User: The target is D-beta-hydroxybutyrate dehydrogenase from Gammaproteobacteria: MQQVMLVGPAMMTQAVLPKMWEQNFGRIINIGSIHAMVASKYKSAYVAAKHGLIGFSKTIALETGDANITINTVCPAYVKTPLVEQQIAAQAKEHGLSEQQVIDTIMLAPMPKKAFIGLDEIHHTVTFLMADAARNITAQAIVIDGGWTAQ

The starting design is a 71-residue minibinder: MSEEEELEKEYEEEIARSLIRTIIKELIREAEGGRTILLNVGEHESEQIDQEVEKDENGEVLSINLSLKKL

Predicted starting complex, target first:
Amino acid sequence: MQQVMLVGPAMMTQAVLPKMWEQNFGRIINIGSIHAMVASKYKSAYVAAKHGLIGFSKTIALETGDANITINTVCPAYVKTPLVEQQIAAQAKEHGLSEQQVIDTIMLAPMPKKAFIGLDEIHHTVTFLMADAARNITAQAIVIDGGWTAQ
Amino acid sequence: MSEEEELEKEYEEEIARSLIRTIIKELIREAEGGRTILLNVGEHESEQIDQEVEKDENGEVLSINLSLKKL
């Protein structure tokens, strides 16, 4: 878990940095999770790896401060995928609840807005971070969570 | 790998595939301008992403293709 979810992004970053330095331009964008900021029970390896992306990004940002290179992490809450839909159905059957009840009271319970994060929200955030005007946004966790991590 | 870890990997892969499809035009456009963008999505994408760099006759970057091993 930790080797795949943290070491992989680190290796890819190190592989592209020489070219980014040559070009005096780079945008490194990690898709993380709110689990880079907070935790959930029974997900220690996942949480540790996602937190590790934040620490790694800070070090790279300091090392690349001389160039137009930025490194940031986009941290969404739950995105509704076919796999998540299958999990909702399974939990509904297991608990004798409707699928909407599973969504509202179990899966999205911590979210004030009670909404899955859309791929369009992630897409626009990534596009924003690629722009020239984002050149001083670096080492940041950009959270898309419907208010989950506000407490 | 535990069952929970496998499900988390599959979730990350689904997000990666969907996101790459929606932003691929932006990635190609930046590559045509000679700019390097690295998008890291999930643990599978970092190990299985082929970054194919296409160059013209002058060595200028035409495109950077990001593909998942399973796509």

Where does it sit?

Reply: All structures and binding effects here are computed estimates, untested by experiment. The binder's first strand pairs with the target strand spanning R27 to I31, placing binder L38 against target M12, T13, V16 and I28. Its first helix runs past target Y46 and K50, the loop around V79, and the helix carrying H123.

User: What does L19Y do in that first helix?

Reply: It is expected to reduce affinity. Binder L19 nestles against target I31, I122 and H123, whereas the tyrosine variant cannot be placed reliably. A bulkier ring with a polar tip probably fits this space poorly.

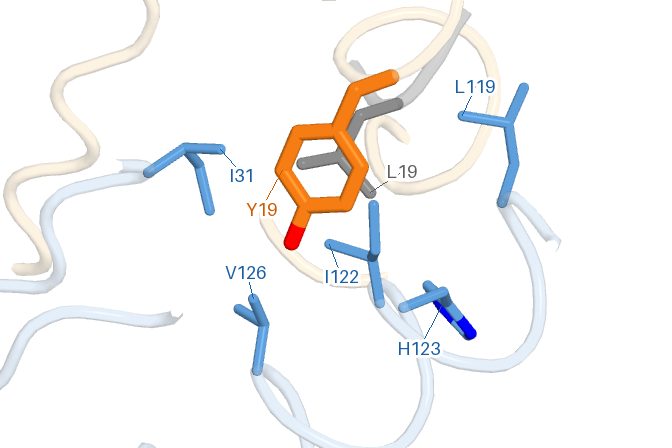
L19Y near target I31, I122 and H123, with the old side chain gray, the new one orange and target residues blue. These views use one predicted model apiece and draw its polar contacts as dashes; only those that persist from model to model count as bonds in the text.

User: And I23R, one turn along?

Reply: This is computed to be unfavorable. Binder I23 rests on target H123, and arginine leaves no dependable binding geometry. Its charge may be unwelcome beside the target's nonpolar V126 and M130.

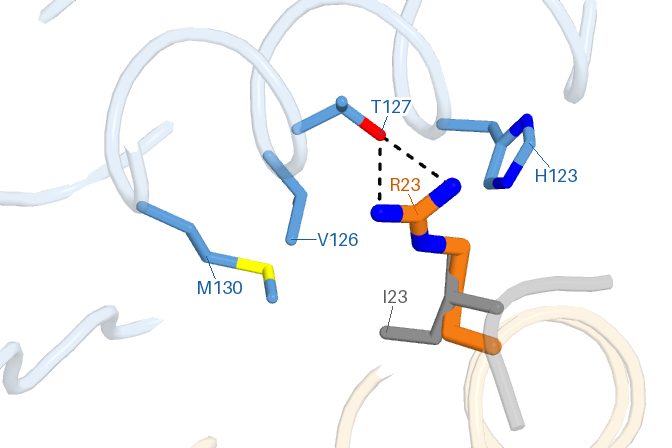
I23R beside target H123, V126, T127 and M130.

User: How does E8D+T22G fare?

Reply: Predicted affinity is essentially unchanged. Binder D8 keeps the contact with target Y46 and adds a salt bridge to K43, while binder position 22 only grazes target H123 either way. The starting design remains the incumbent, the best so far.

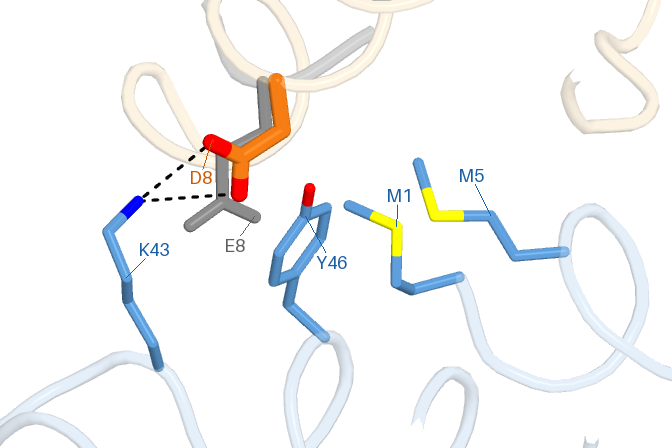
E8D with target M1, M5, K43 and Y46.

User: What about E14M+E43L?

Reply: The pair is computed to be neutral. Binder E14 hydrogen-bonds to target T81 and the L83 backbone, while methionine lies against target P82 and L83. In a binder loop, E43 touches target V4 and M5, but leucine only brushes V4. New packing may offset the lost contacts, but neither mutation is kept.

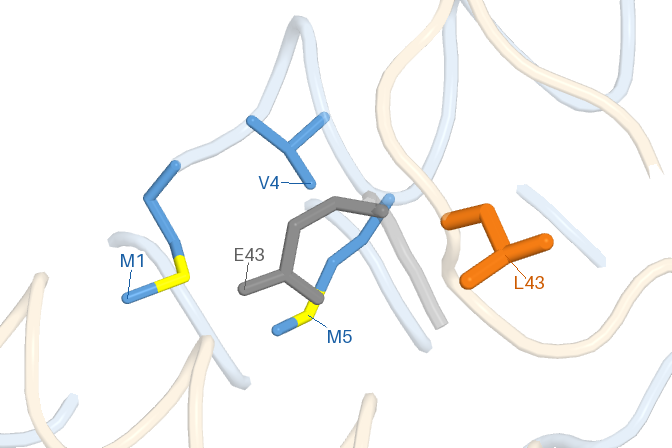
E43L with target M1, V4 and M5.

User: What happens with E8R+E10R?

Reply: It is expected to enhance affinity and becomes the incumbent. Binder R10 settles against target L83, which the glutamate hardly reaches. Binder R8 retains target Y46 and also contacts K43, despite their like charges. Elsewhere, binder E14 gains target P82 and binder I23 gains target V126. Arginine's long chain may supply useful packing, though this trial cannot separate the two mutations.

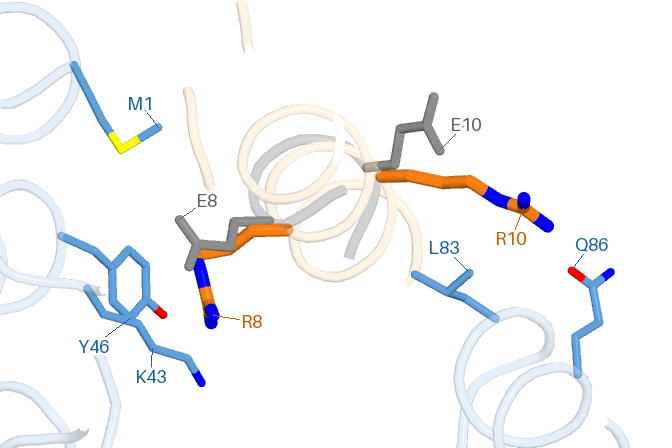
E8R+E10R with target K43, Y46, L83 and Q86.

User: On that background, what does Y11L do?

Reply: The mutation is computed to be unfavorable. From the helix, binder Y11 hydrogen-bonds to the target's V79 backbone and lies against T81 and V84. Leucine touches only target L83, suggesting that the ring's reach and its hydroxyl suit this loop.

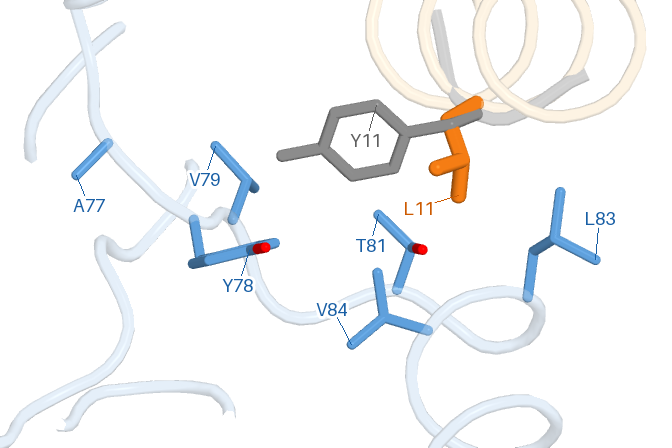
Y11L among target V79, T81, L83 and V84.

User: And R8F?

Reply: No real change in affinity is expected, so R8 stays. Phenylalanine keeps the packing against target K43 and Y46 while removing the like-charge pairing. Positive charge therefore seems dispensable at binder position 8.

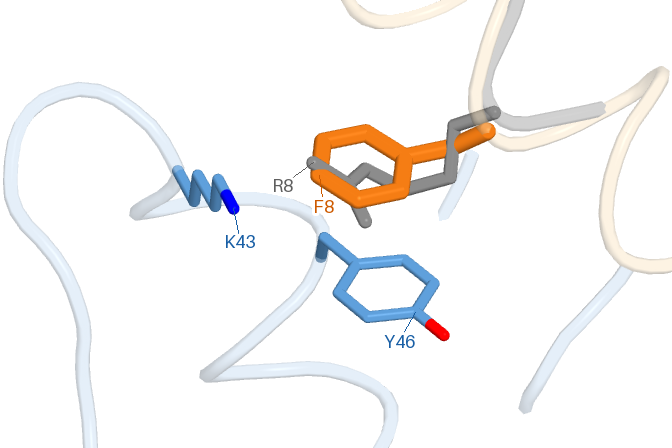
R8F beside target K43 and Y46.

User: What about I37M, in the first strand?

Reply: It is expected to reduce affinity. Methionine meets the same target residues as isoleucine, F25, R27 and M130, but binder R8 loses target K43 and binder L19 loses target H123. Isoleucine branches close to the backbone, which favors strands and may help hold the binder in place.

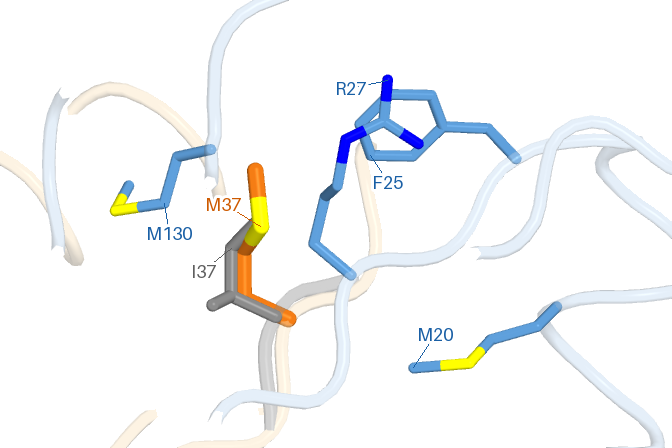
I37M with target M20, F25, R27 and M130.

User: How does E12Q fare in the helix?

Reply: It is computed to be unfavorable. Glutamine preserves the hydrogen bond to target Y46 but gives up the salt bridge with K50, and binder R8 stops packing against target K43. Since the shape hardly changes, the missing charge is the likely cause.

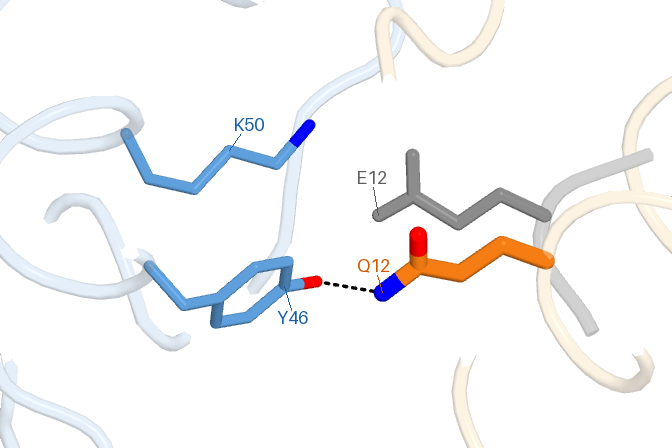
E12Q beside target Y46 and K50.

User: And E12A?

Reply: Alanine is also expected to reduce affinity. It makes no lasting target contact, forfeiting both Y46 and K50, and binder R8 again loses its packing with target K43. Both substitutions suggest that glutamate is useful in this incumbent.

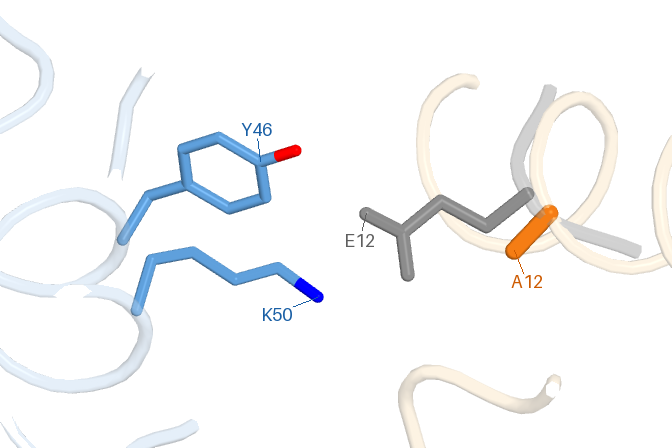
E12A beside target Y46 and K50.

User: What does I37L do?

Reply: The swap is computed to be unfavorable. Leucine holds target R27 and M130 but loses F25. The helix contacts shift too: binder S18 gains hydrogen bonds to target H123, binder I23 leaves that histidine, and binder L19 trades target I122 for V126. As with methionine, hydrophobicity alone appears insufficient to replace isoleucine's shape.

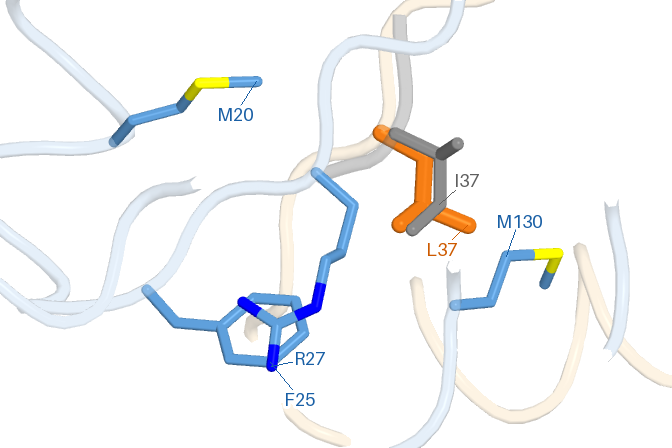
I37L with target M20, F25, R27 and M130.

User: And L62V, in the third strand?

Reply: It is computed to be neutral and is not carried forward. Neither side chain has a persistent contact with the target, which fits the lack of effect.

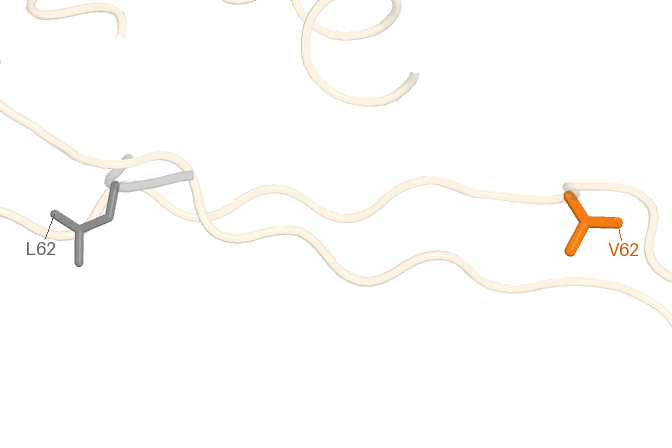
L62V with the old binder overlaid on the new pose and no target residue near enough to draw.

User: What about E12L+R35E?

Reply: Together they are expected to reduce affinity sharply, and the variant has no reliable placement. The mutations remove the charges behind two salt bridges, binder E12 to target K50 and binder R35 to target D132. The arginine also lies against target F25, and a glutamate there might repel D132. How the damage divides between the two is unresolved.

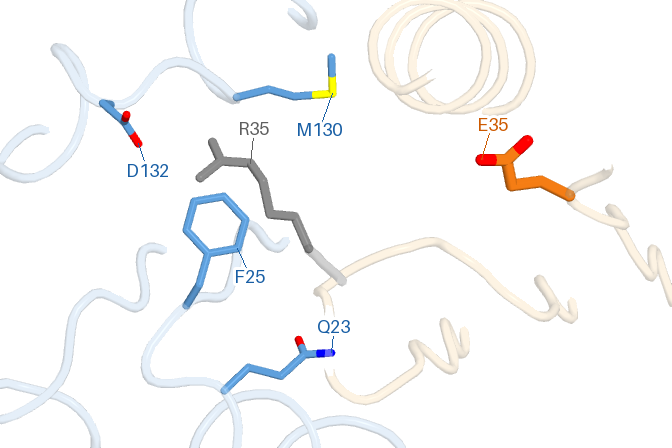
R35E overlaid on the earlier design's pose, with target Q23, F25, M130 and D132.

User: What does E30K do in the loop after the helix?

Reply: It is computed to be strongly favorable and becomes the incumbent. Neither the glutamate it replaces nor the lysine holds a steady target contact, so direct contacts do not explain this. One possibility is relief of longer-range repulsion from target D132.

Elsewhere, binder S18 and T22 gain hydrogen bonds to target H123, and binder L19 gains target V126. Binder E5 and R8 lose packing with target M1 and K43 respectively, and binder E12 loses its hydrogen bond to target Y46.

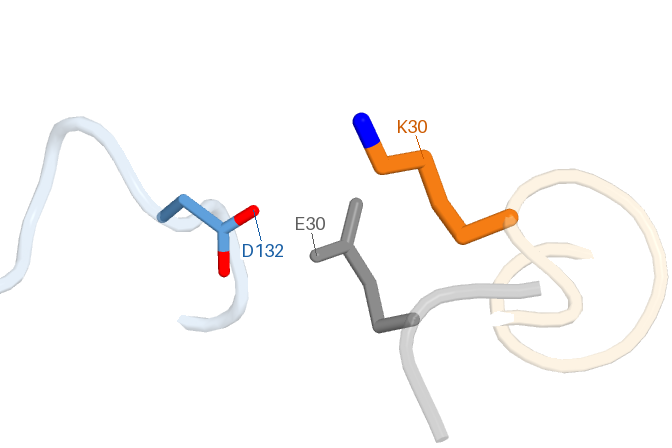
E30K and target D132, with the old binder overlaid on the new pose.

User: How does T22V fare from there?

Reply: It is expected to enhance affinity and is kept. Valine gives up threonine's hydrogen bond to target H123 but still rests against it. The two are similar in size, so a nonpolar surface may serve better than a hydroxyl that must shed water to make its bond.

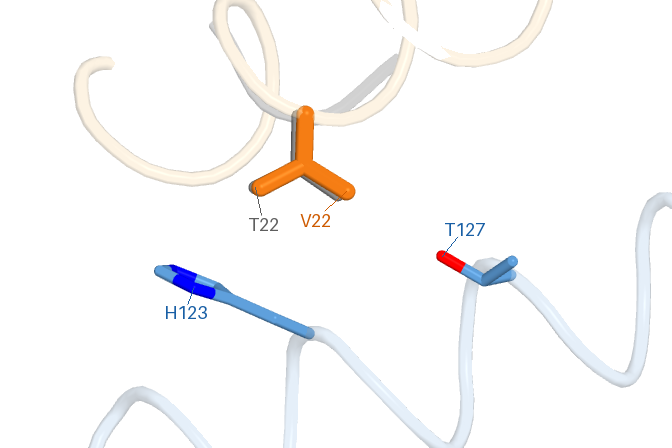
T22V beside target H123 and T127.

User: And E43V?

Reply: This is computed to be strongly unfavorable. Binder E43 lies against target M5, whereas valine merely skims V4. Binder E4 and R8 gain contacts, but binder Y11 loses packing with target V79, and binder S18 and L19 lose target H123. A branched residue may distort this loop and unsettle the helix.

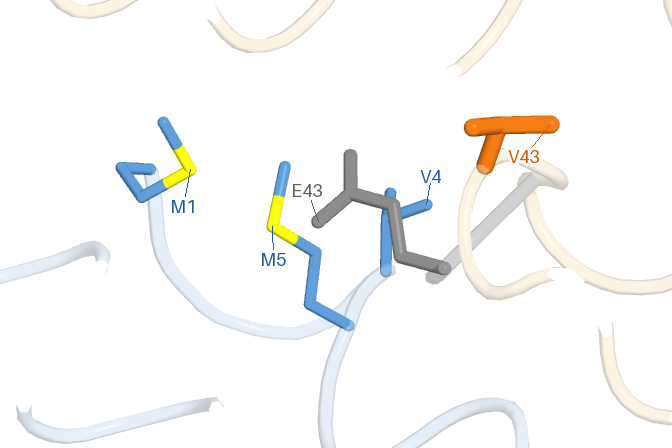
E43V with target M1, V4 and M5.

User: What about I37V+E43V?

Reply: A large reduction in affinity is expected. Binder V37 retains target R27 and M130, while binder V43 again scarcely reaches target V4. Binder E12 regains target Y46 and K50, but binder S18, L19 and I23 lose target H123, V126 and M130 respectively. E43V alone is already strongly unfavorable, so this says little about I37V.

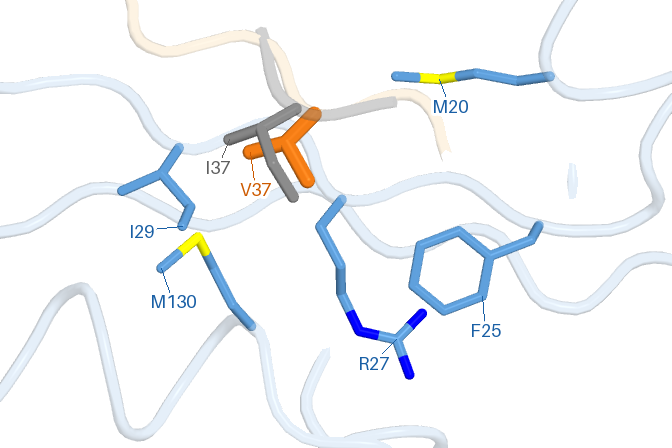
I37V with target F25, R27, I29 and M130.

User: Which design is best overall, and what does this target want?

Reply: The best carries E8R+E10R+T22V+E30K and is expected to have much higher affinity than the start: MSEEEELRKRYEEEIARSLIRVIIKELIRKAEGGRTILLNVGEHESEQIDQEVEKDENGEVLSINLSLKKL

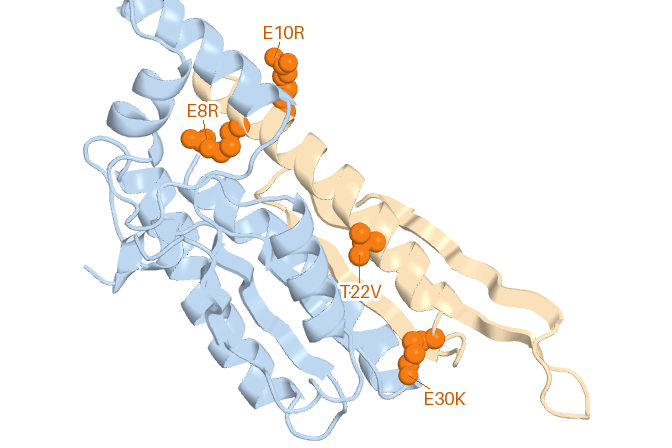
The final complex, with the target pale blue, the binder pale orange and the mutated side chains as orange spheres.

The predictions favor a paired strand beside a closely fitted helix. Binder T36, L38, N40 and G42 form backbone hydrogen bonds with target R27, I29 and I31, though no trial varies them. On that binder strand, isoleucine is preferred to leucine or methionine at 37, and R35 pairs with target D132.

Along the binder helix, they favor tyrosine at 11 for the target's V79 loop, and aliphatic L19, V22 and I23 for the surface around target H123 and V126. Arginines at binder 8 and 10 help as a pair. In the binder's loops, lysine is strongly preferred to glutamate at 30, and glutamate to valine at 43. Binder E12 outperforms glutamine and alanine where tried, although its contacts are absent from the final model.

The predictions argue against tyrosine at binder 19, arginine at 23, leucine at 11, valine at 43, and removing the E12 and R35 salt bridges together.